Mutations at the interface between a minibinder and a Rickettsiaceae endonuclease

The target is an endonuclease from Rickettsiaceae, or possibly one domain of it, with the sequence: MTFFVSCKFMKQPIVYIVTNKKNGILYTGVTSNLIKRVYQHKNDIIRGFSKKYNCKILVFYEIHETMNSVINREKQIKAGSRDKKIKLIEQTNINWDDLYNEIIL

The binder is a 68-residue minibinder that meets the target with two helices, and its starting sequence is: SKKELKKELEKNYDHFNKFLNKASDIEDALVEQGLAESEGGKEILAALKSHLDAMMKVIESLEKAIAQ

In silico complex, binder last:
């Protein structure tokens, strides 16, 4: 491929959380394309353990300016307690709404 | 009591979520190194899946007990 594709793959470093139900399993991930990544979760196109446990509902995301910043944030979120993750979600999404519909607009 | 079972359920969810993240990190490392489809890589991933399934069984049993 001769096209310059770095902008396509470096849209935005984003840390996100998907779940299977309110107060259920919490899977934390990082992506440069949130819409594509959540679509992959929802349609079982994604590889990995989160597919097995039906983590398809986007309940949290946070946009970062650099990959280093988002990786550090991901580590911080993953290291935190479940209660801290739930509080983080509920600060902006008290009802655990699926945020996918708002990011695809 | 149901209150005690709910506390154990939350602890078990916390342990499951943390292990799920670790298992996913291991998988990502295997994929990055081209080892995920190797015999050893498949064995590692199968063991991680088996452990996660066992943890989920405990969670499901606690949810059932609380629902009674």
């Amino acid at each position: 491929m001769t096209f310059f594709v770095s902008c396509k793959f470096m849209k935005q470093p984003i840390v996100y959380i998907v779940t299977n139900k309110k107060n259920g399993i919490l899977y934390t991930g990082v992506t440069s394309n949130l819409i594509k990544r959540v679509y992959q979760h929802k349609n079982d196109i994604i590889r990995g353990f989160s597919k097995k446990y039906n983590c398809k509902i986007l309940v949290f995301y946070e946009i970062h300016e650099t990959m280093n910043s988002v990786i550090n944030r991901e580590k911080q979120i993953k290291a935190g307690s479940r209660d801290k993750k739930i509080k983080l979600i509920e600060q902006t999404n008290i009802n655990w709404d699926d945020l996918y519909n708002e990011i695809i607009l | 009591s149901k209150k005690e079972l709910k506390k154990e359920l939350e602890k078990n969810y916390d342990h499951f979520n943390k292990f799920l993240n670790k298992a996913s990190d291991i998988e990502d490392a295997l994929v990055e190194q081209g080892l995920a489809e190797s015999e050893g890589g498949k064995e590692i991933l199968a063991a991680l899946k088996s452990h996660l399934d066992a943890m989920m069984k405990v969670i499901e049993s606690l949810e059932k007990a609380i629902a009674q």

The site on the target has a hydrophobic middle formed by Ile25, Tyr27, Phe49 and Tyr53, bordered by positively charged residues including Lys21, Arg47, Lys52, Lys78 and Arg82. All structures and effects on binding described here come from computational prediction, and none from laboratory measurement.

As long as S24D is included, the binder is predicted to outbind the starting design. Ser24, in the binder's first helix, only grazes target Tyr27 and Phe49, whereas aspartate forms a hydrogen bond to the Phe49 backbone. A short carboxylate is a good acceptor for a backbone amide, which may explain the gain. Binder Val31 also comes to rest against target Arg47, while binder Asp14 loses its hydrogen bond to the backbone of target Arg82. S24D is carried forward.

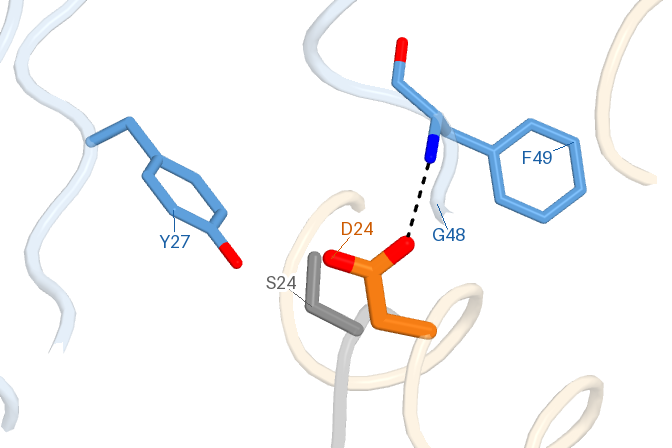
S24D is shown with the old side chain in gray, the new one in orange, and target Tyr27, Gly48 and Phe49 in blue. In every panel, a dashed line is a polar contact in that particular model; the text goes by what most predictions agree on, which may be fewer bonds.

Relative to the best design so far, E63Q makes the predicted interaction with the target weaker. Glu63, in the binder's second helix, forms a salt bridge with target Lys21. Glutamine is similar in size but neutral and hardly reaches the lysine, suggesting that the charge is what matters. Glu63 stays.

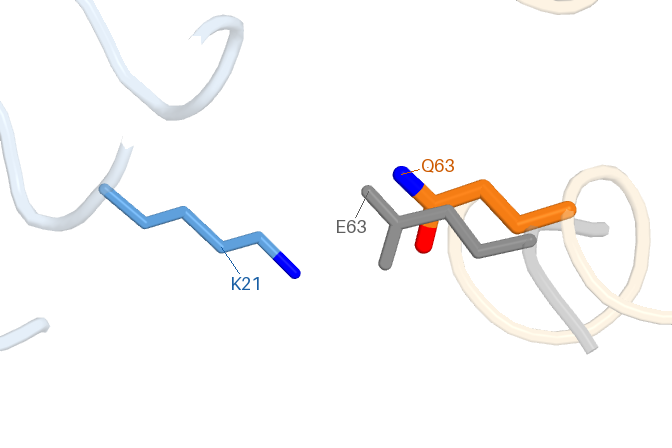
E63Q is shown beside target Lys21.

The binder with N17F is predicted to fall far short of the best design so far. Asn17, in the binder's first helix, lies against target Leu26 and hydrogen-bonds to its backbone. With phenylalanine, the binder cannot be placed reliably on the target. The ring cannot make that bond and may be too large for the space, and the mutation is dropped.

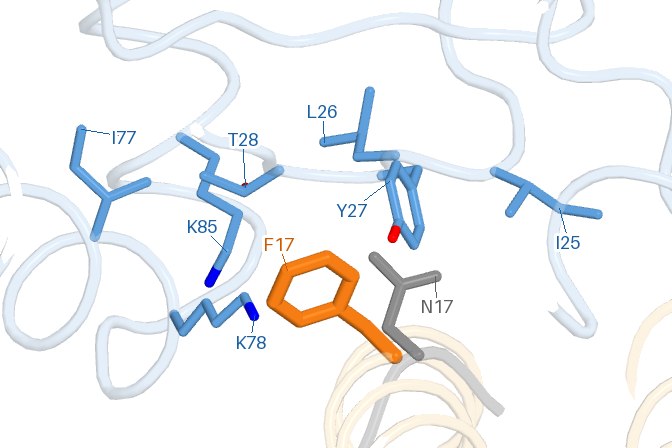
N17F is shown among target residues including Ile25, Leu26, Tyr27 and Lys78.

If the binder takes on E63R, its engagement with the target is expected to be impaired. The salt bridge to target Lys21 gives way to two positive charges close together. Contacts gained elsewhere, including binder Lys49 against target Phe49, apparently do not compensate. As with glutamine, the result argues for an acid here, and Glu63 is retained.

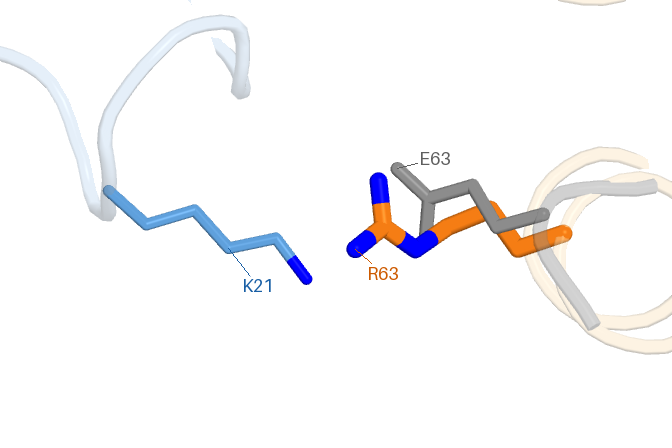
E63R is shown beside target Lys21.

For modelled binding to the target, L52V+D53E is strongly detrimental. In the binder's second helix, Leu52 rests on target Phe49 and Tyr53, but the shorter valine reaches only Tyr53. Binder Asp53 hydrogen-bonds with target Tyr53, and glutamate trades this for a salt bridge with target Lys52. Either loss could be responsible, and neither mutation is kept.

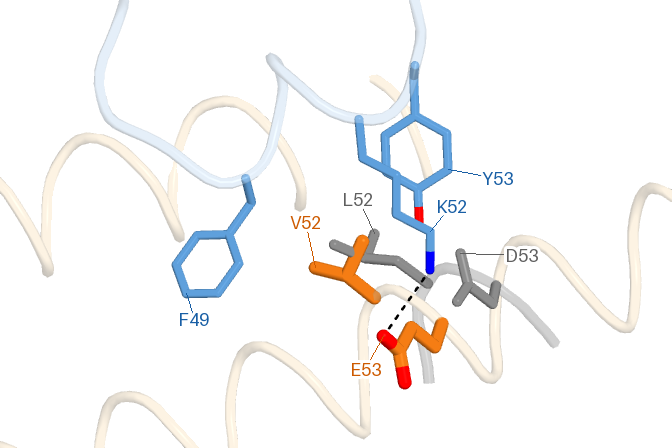
L52V+D53E is shown with target Phe49, Lys52 and Tyr53.

The M56A variant is predicted to be a weaker binder than the best design so far. Met56 extends from the binder's second helix to target Ile25, while alanine touches target Tyr53 instead. The long nonpolar side chain probably covers surface that a methyl group cannot, and methionine remains.

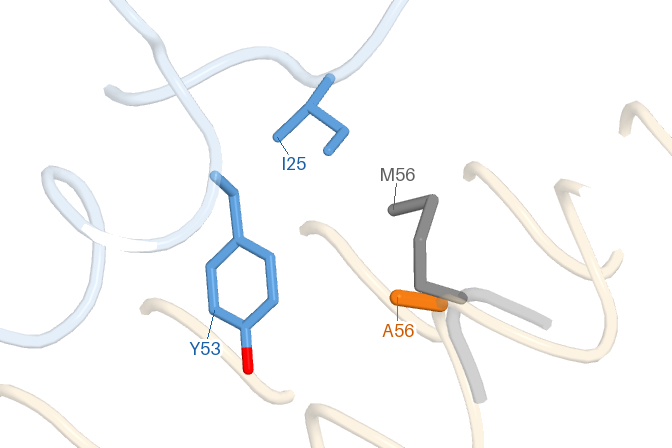
M56A is shown with target Ile25 and Tyr53.

With F16L+D53A included, the binder is expected to underperform the best design so far by a wide margin. Phe16, in the binder's first helix, spans target Ile25 and Tyr53, whereas leucine meets only Ile25. Binder Ala53 preserves a backbone hydrogen bond with target Tyr53 but has no polar side chain to offer it. Both mutations take contact away from the same tyrosine, a plausible cause of the decline, and the pair is set aside.

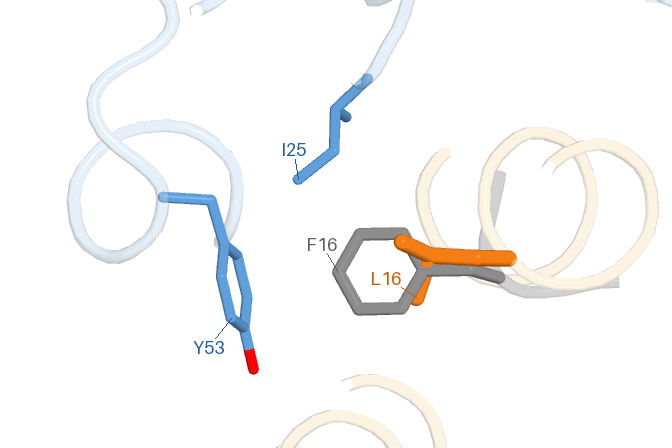
F16L is shown with target Ile25 and Tyr53.

Relative to the best design so far, D24V makes the computed interaction much weaker. No dependable bound arrangement emerges, so the new contacts are unknown. Valine cannot reproduce the hydrogen bond from binder Asp24 to the backbone of target Phe49, which fits the idea that this bond helps seat the helix. Asp24 stays.

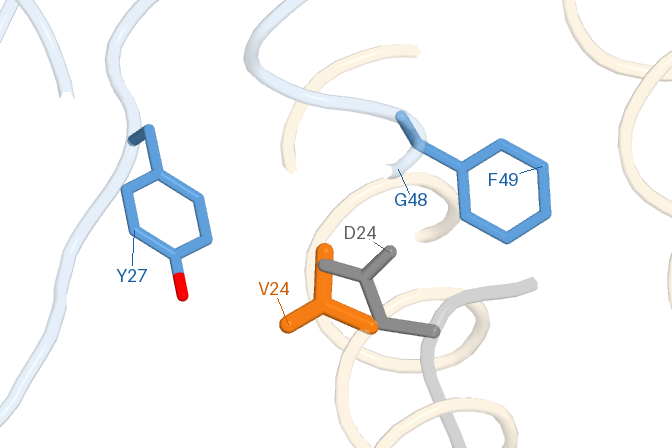
D24V is shown with target Tyr27, Gly48 and Phe49.

The binder with E10I+A23Y is predicted to do much worse than the best design so far. In the binder's first helix, Ile10 gives up the salt bridge to target Arg82, and Tyr23 finds no stable contact where alanine sat against target Phe49. Binder Asp24 also loses its bond to the Phe49 backbone, so the bulky tyrosine may be disturbing its neighbours. The two effects cannot be separated, and both mutations are discarded.

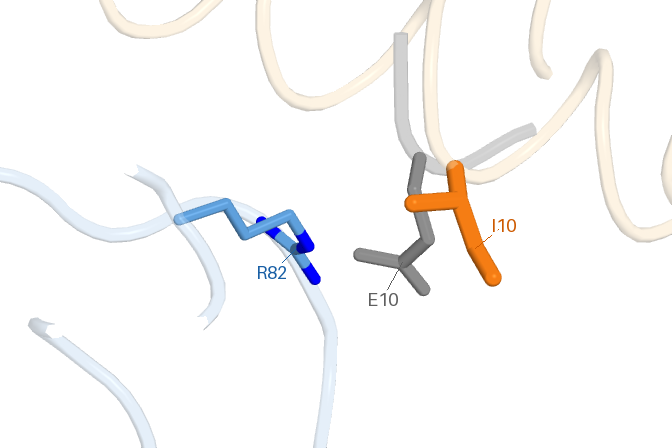
E10I is shown beside target Arg82.

If the binder takes on L20M+D53L, its predicted engagement is severely impaired. Methionine at binder position 20 keeps leucine's contacts with target Phe49 and Ser50 and adds Tyr27. Binder Leu53, however, loses the hydrogen bonding to target Tyr53, and binder Glu27 and Leu45 come away from target Phe49. Every variant replacing Asp53 has fared badly, although always alongside another mutation. This pair is not kept.

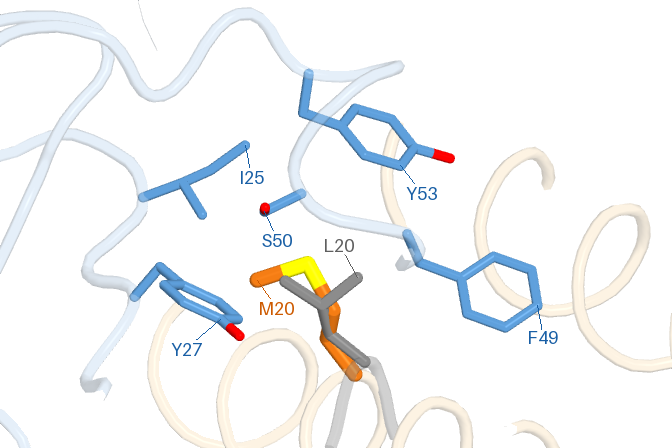
L20M is shown with target Ile25, Tyr27, Phe49, Ser50 and Tyr53.

For predicted binding to the target, N21E+K49E is beneficial. Lys49, in the binder's second helix, lies against target Lys52, another positive side chain. Glutamate turns this into a salt bridge and also contacts target Phe49, and binder Asp53 now pairs with the same lysine. Binder position 21 leans on target Lys78 both before and after. The contacts point to the charge reversal as the likelier cause, but no variant isolates it. Both mutations are carried forward.

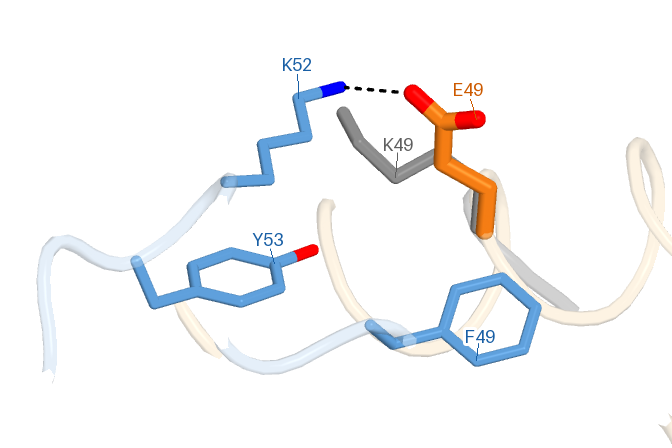
K49E is shown with target Phe49, Lys52 and Tyr53.

The E10I+L52A variant is modelled as a weaker binder than the best design so far. The salt bridge from binder Glu10 to target Arg82 is again removed, and binder Ala52 touches target Tyr53 without reaching Phe49. Binder Leu20 and Glu49 also lose contact with that phenylalanine. Lost charge pairing and looser packing may both contribute, and the variant is dropped.

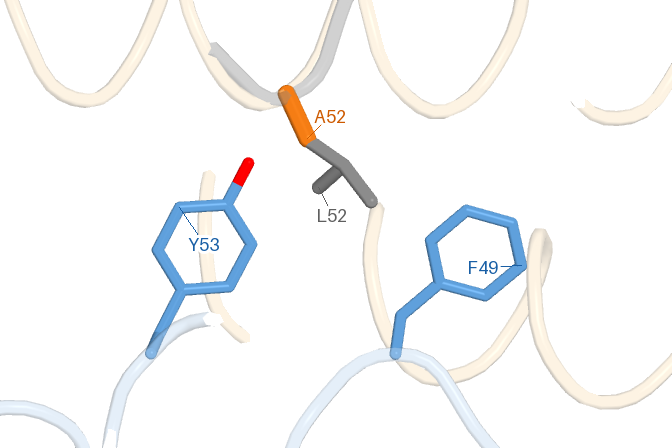
L52A is shown with target Phe49 and Tyr53.

As long as Y13I+L52F is included, the binder is expected to trail far behind the best design so far. Binder Tyr13 normally lies across target Gly24, Ile25 and Arg82, and binder Leu52 fits against target Phe49 and Tyr53. The variant's placement is too uncertain for contacts to explain the result, and neither mutation is retained.

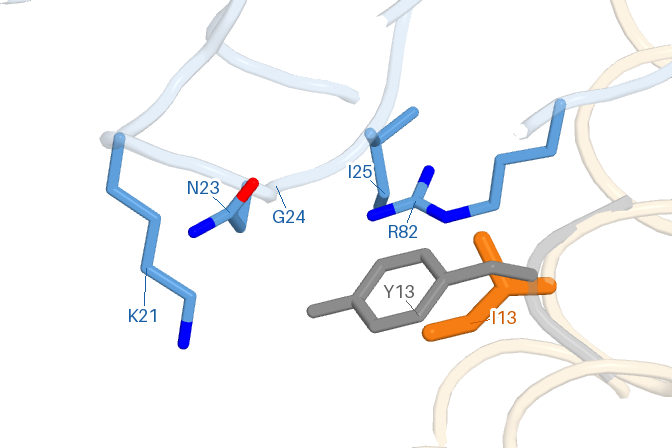
Y13I is shown with target Lys21, Asn23, Gly24, Ile25 and Arg82.

Relative to the best design so far, N17D makes the predicted interaction stronger. Aspartate has nearly the shape of asparagine and keeps the hydrogen bond to the backbone of target Leu26, while adding a salt bridge with target Arg82 and contact with Ile25. Unlike phenylalanine, it seems to preserve the fit, and it brings a complementary charge. N17D is carried forward.

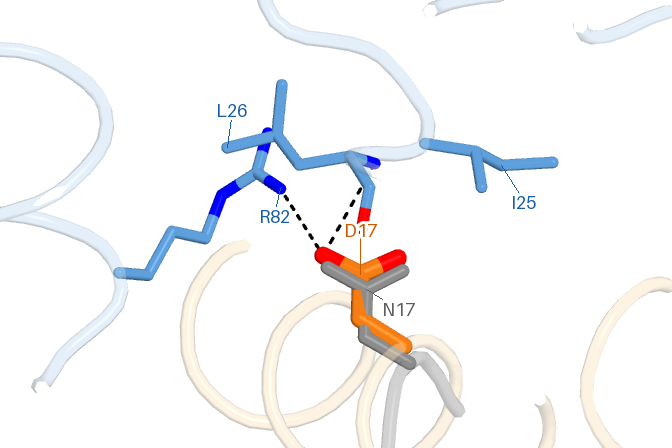
N17D is shown with target Ile25, Leu26 and Arg82.

The binder with E27I+E49I is computed to underperform the best design so far. Binder Ile27 keeps glutamate's contact with target Arg47 and adds Phe49, while binder Ile49 stays on that ring but loses the salt bridge to target Lys52. New hydrogen bonding from binder Glu21 to target Thr28 does not rescue the variant. Acids may suit this positive border better than extra nonpolar surface, and both glutamates remain.

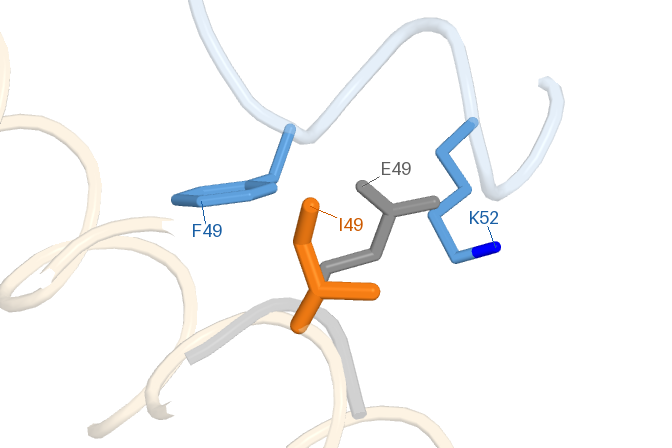
E49I is shown with target Phe49 and Lys52.

If the binder takes on D24W, its engagement is expected to be greatly impaired. By this stage, binder Asp24 hydrogen-bonds to target Tyr27 as well as the Phe49 backbone. Tryptophan spreads over target Tyr27, His41, Phe49 and Ser50 without making those bonds, and binder Leu20 loses its hold on target Tyr27, Phe49 and Ser50. The large ring appears to displace useful packing, and the mutation is rejected.

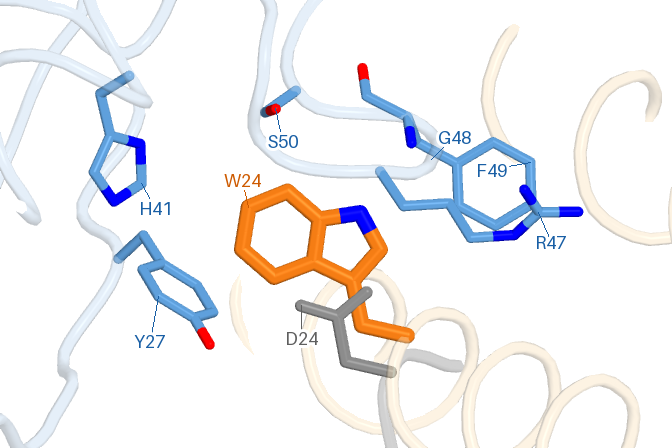
D24W is shown among target residues including Tyr27, His41, Phe49 and Ser50.

For modelled binding, F16V is detrimental. Like leucine earlier, valine at binder position 16 touches target Ile25 but not Tyr53. This time the mutation stands alone, supporting the inference that the aromatic ring is useful because it reaches both. Phe16 is kept.

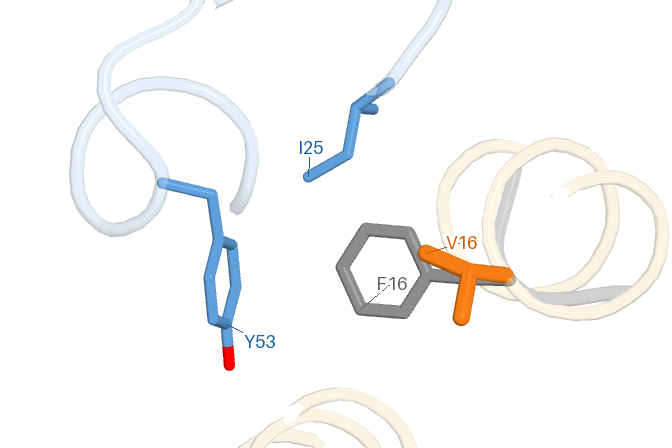
F16V is shown with target Ile25 and Tyr53.

The L52D variant is predicted to be a far weaker binder than the best design so far. Aspartate gains a salt bridge with target Lys52 and a hydrogen bond to target Tyr53, but gives up leucine's contact with target Phe49. Binder Leu20 and Asp24 also part from target Tyr27. The new polar bonds probably cannot repay the cost of putting a charge in the hydrophobic middle, and Leu52 stays.

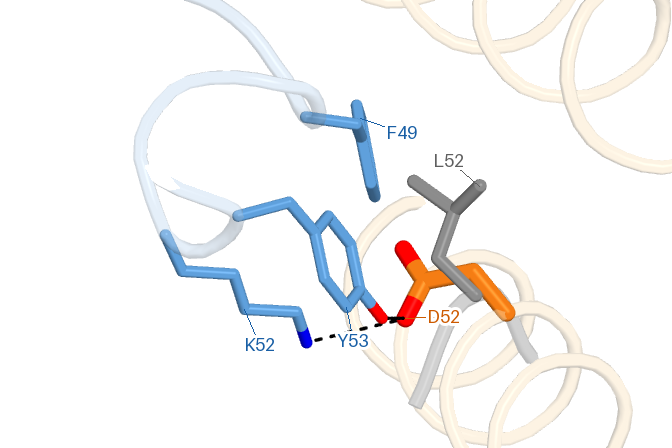
L52D is shown with target Phe49, Lys52 and Tyr53.

The best design overall carries N17D+N21E+S24D+K49E. It has a confidently modelled interface and is predicted to bind far better than the starting design. Its sequence is: SKKELKKELEKNYDHFDKFLEKADDIEDALVEQGLAESEGGKEILAALESHLDAMMKVIESLEKAIAQ

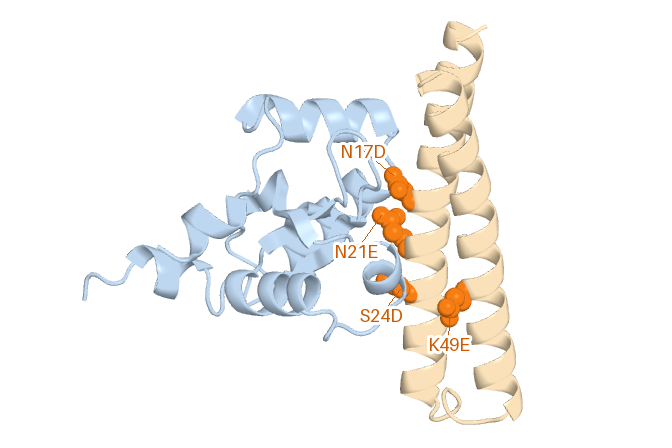
The whole final complex is shown with the target in pale blue, the binder in pale orange, and side chains that differ from the start as orange spheres.

The predictions favor a binder with a nonpolar center and an acidic border. In the center, binder Tyr13, Phe16, Leu20, Leu52 and Met56 cover the target's Ile25, Tyr27, Phe49 and Tyr53. Single mutations support an aromatic ring at binder position 16, leucine over an acid at 52 and a long nonpolar side chain at 56. Binder positions 17 and 24 do best with aspartate, which hydrogen-bonds to the target backbone at Leu26 and Phe49, respectively. Around the edge, binder Glu63 pairs with target Lys21, binder Glu10 and Asp17 with target Arg82, and binder Glu49 and Asp53 with target Lys52, while Asp53 also bonds to target Tyr53. The evidence for binder positions 10, 13, 20, 49 and 53 comes only from paired mutations and is less certain. The predictions disfavor hydrophobic replacements at 17 or 24, shorter side chains or a charge in the nonpolar center, and a neutral or positive residue at 63, even when such a change adds contacts elsewhere.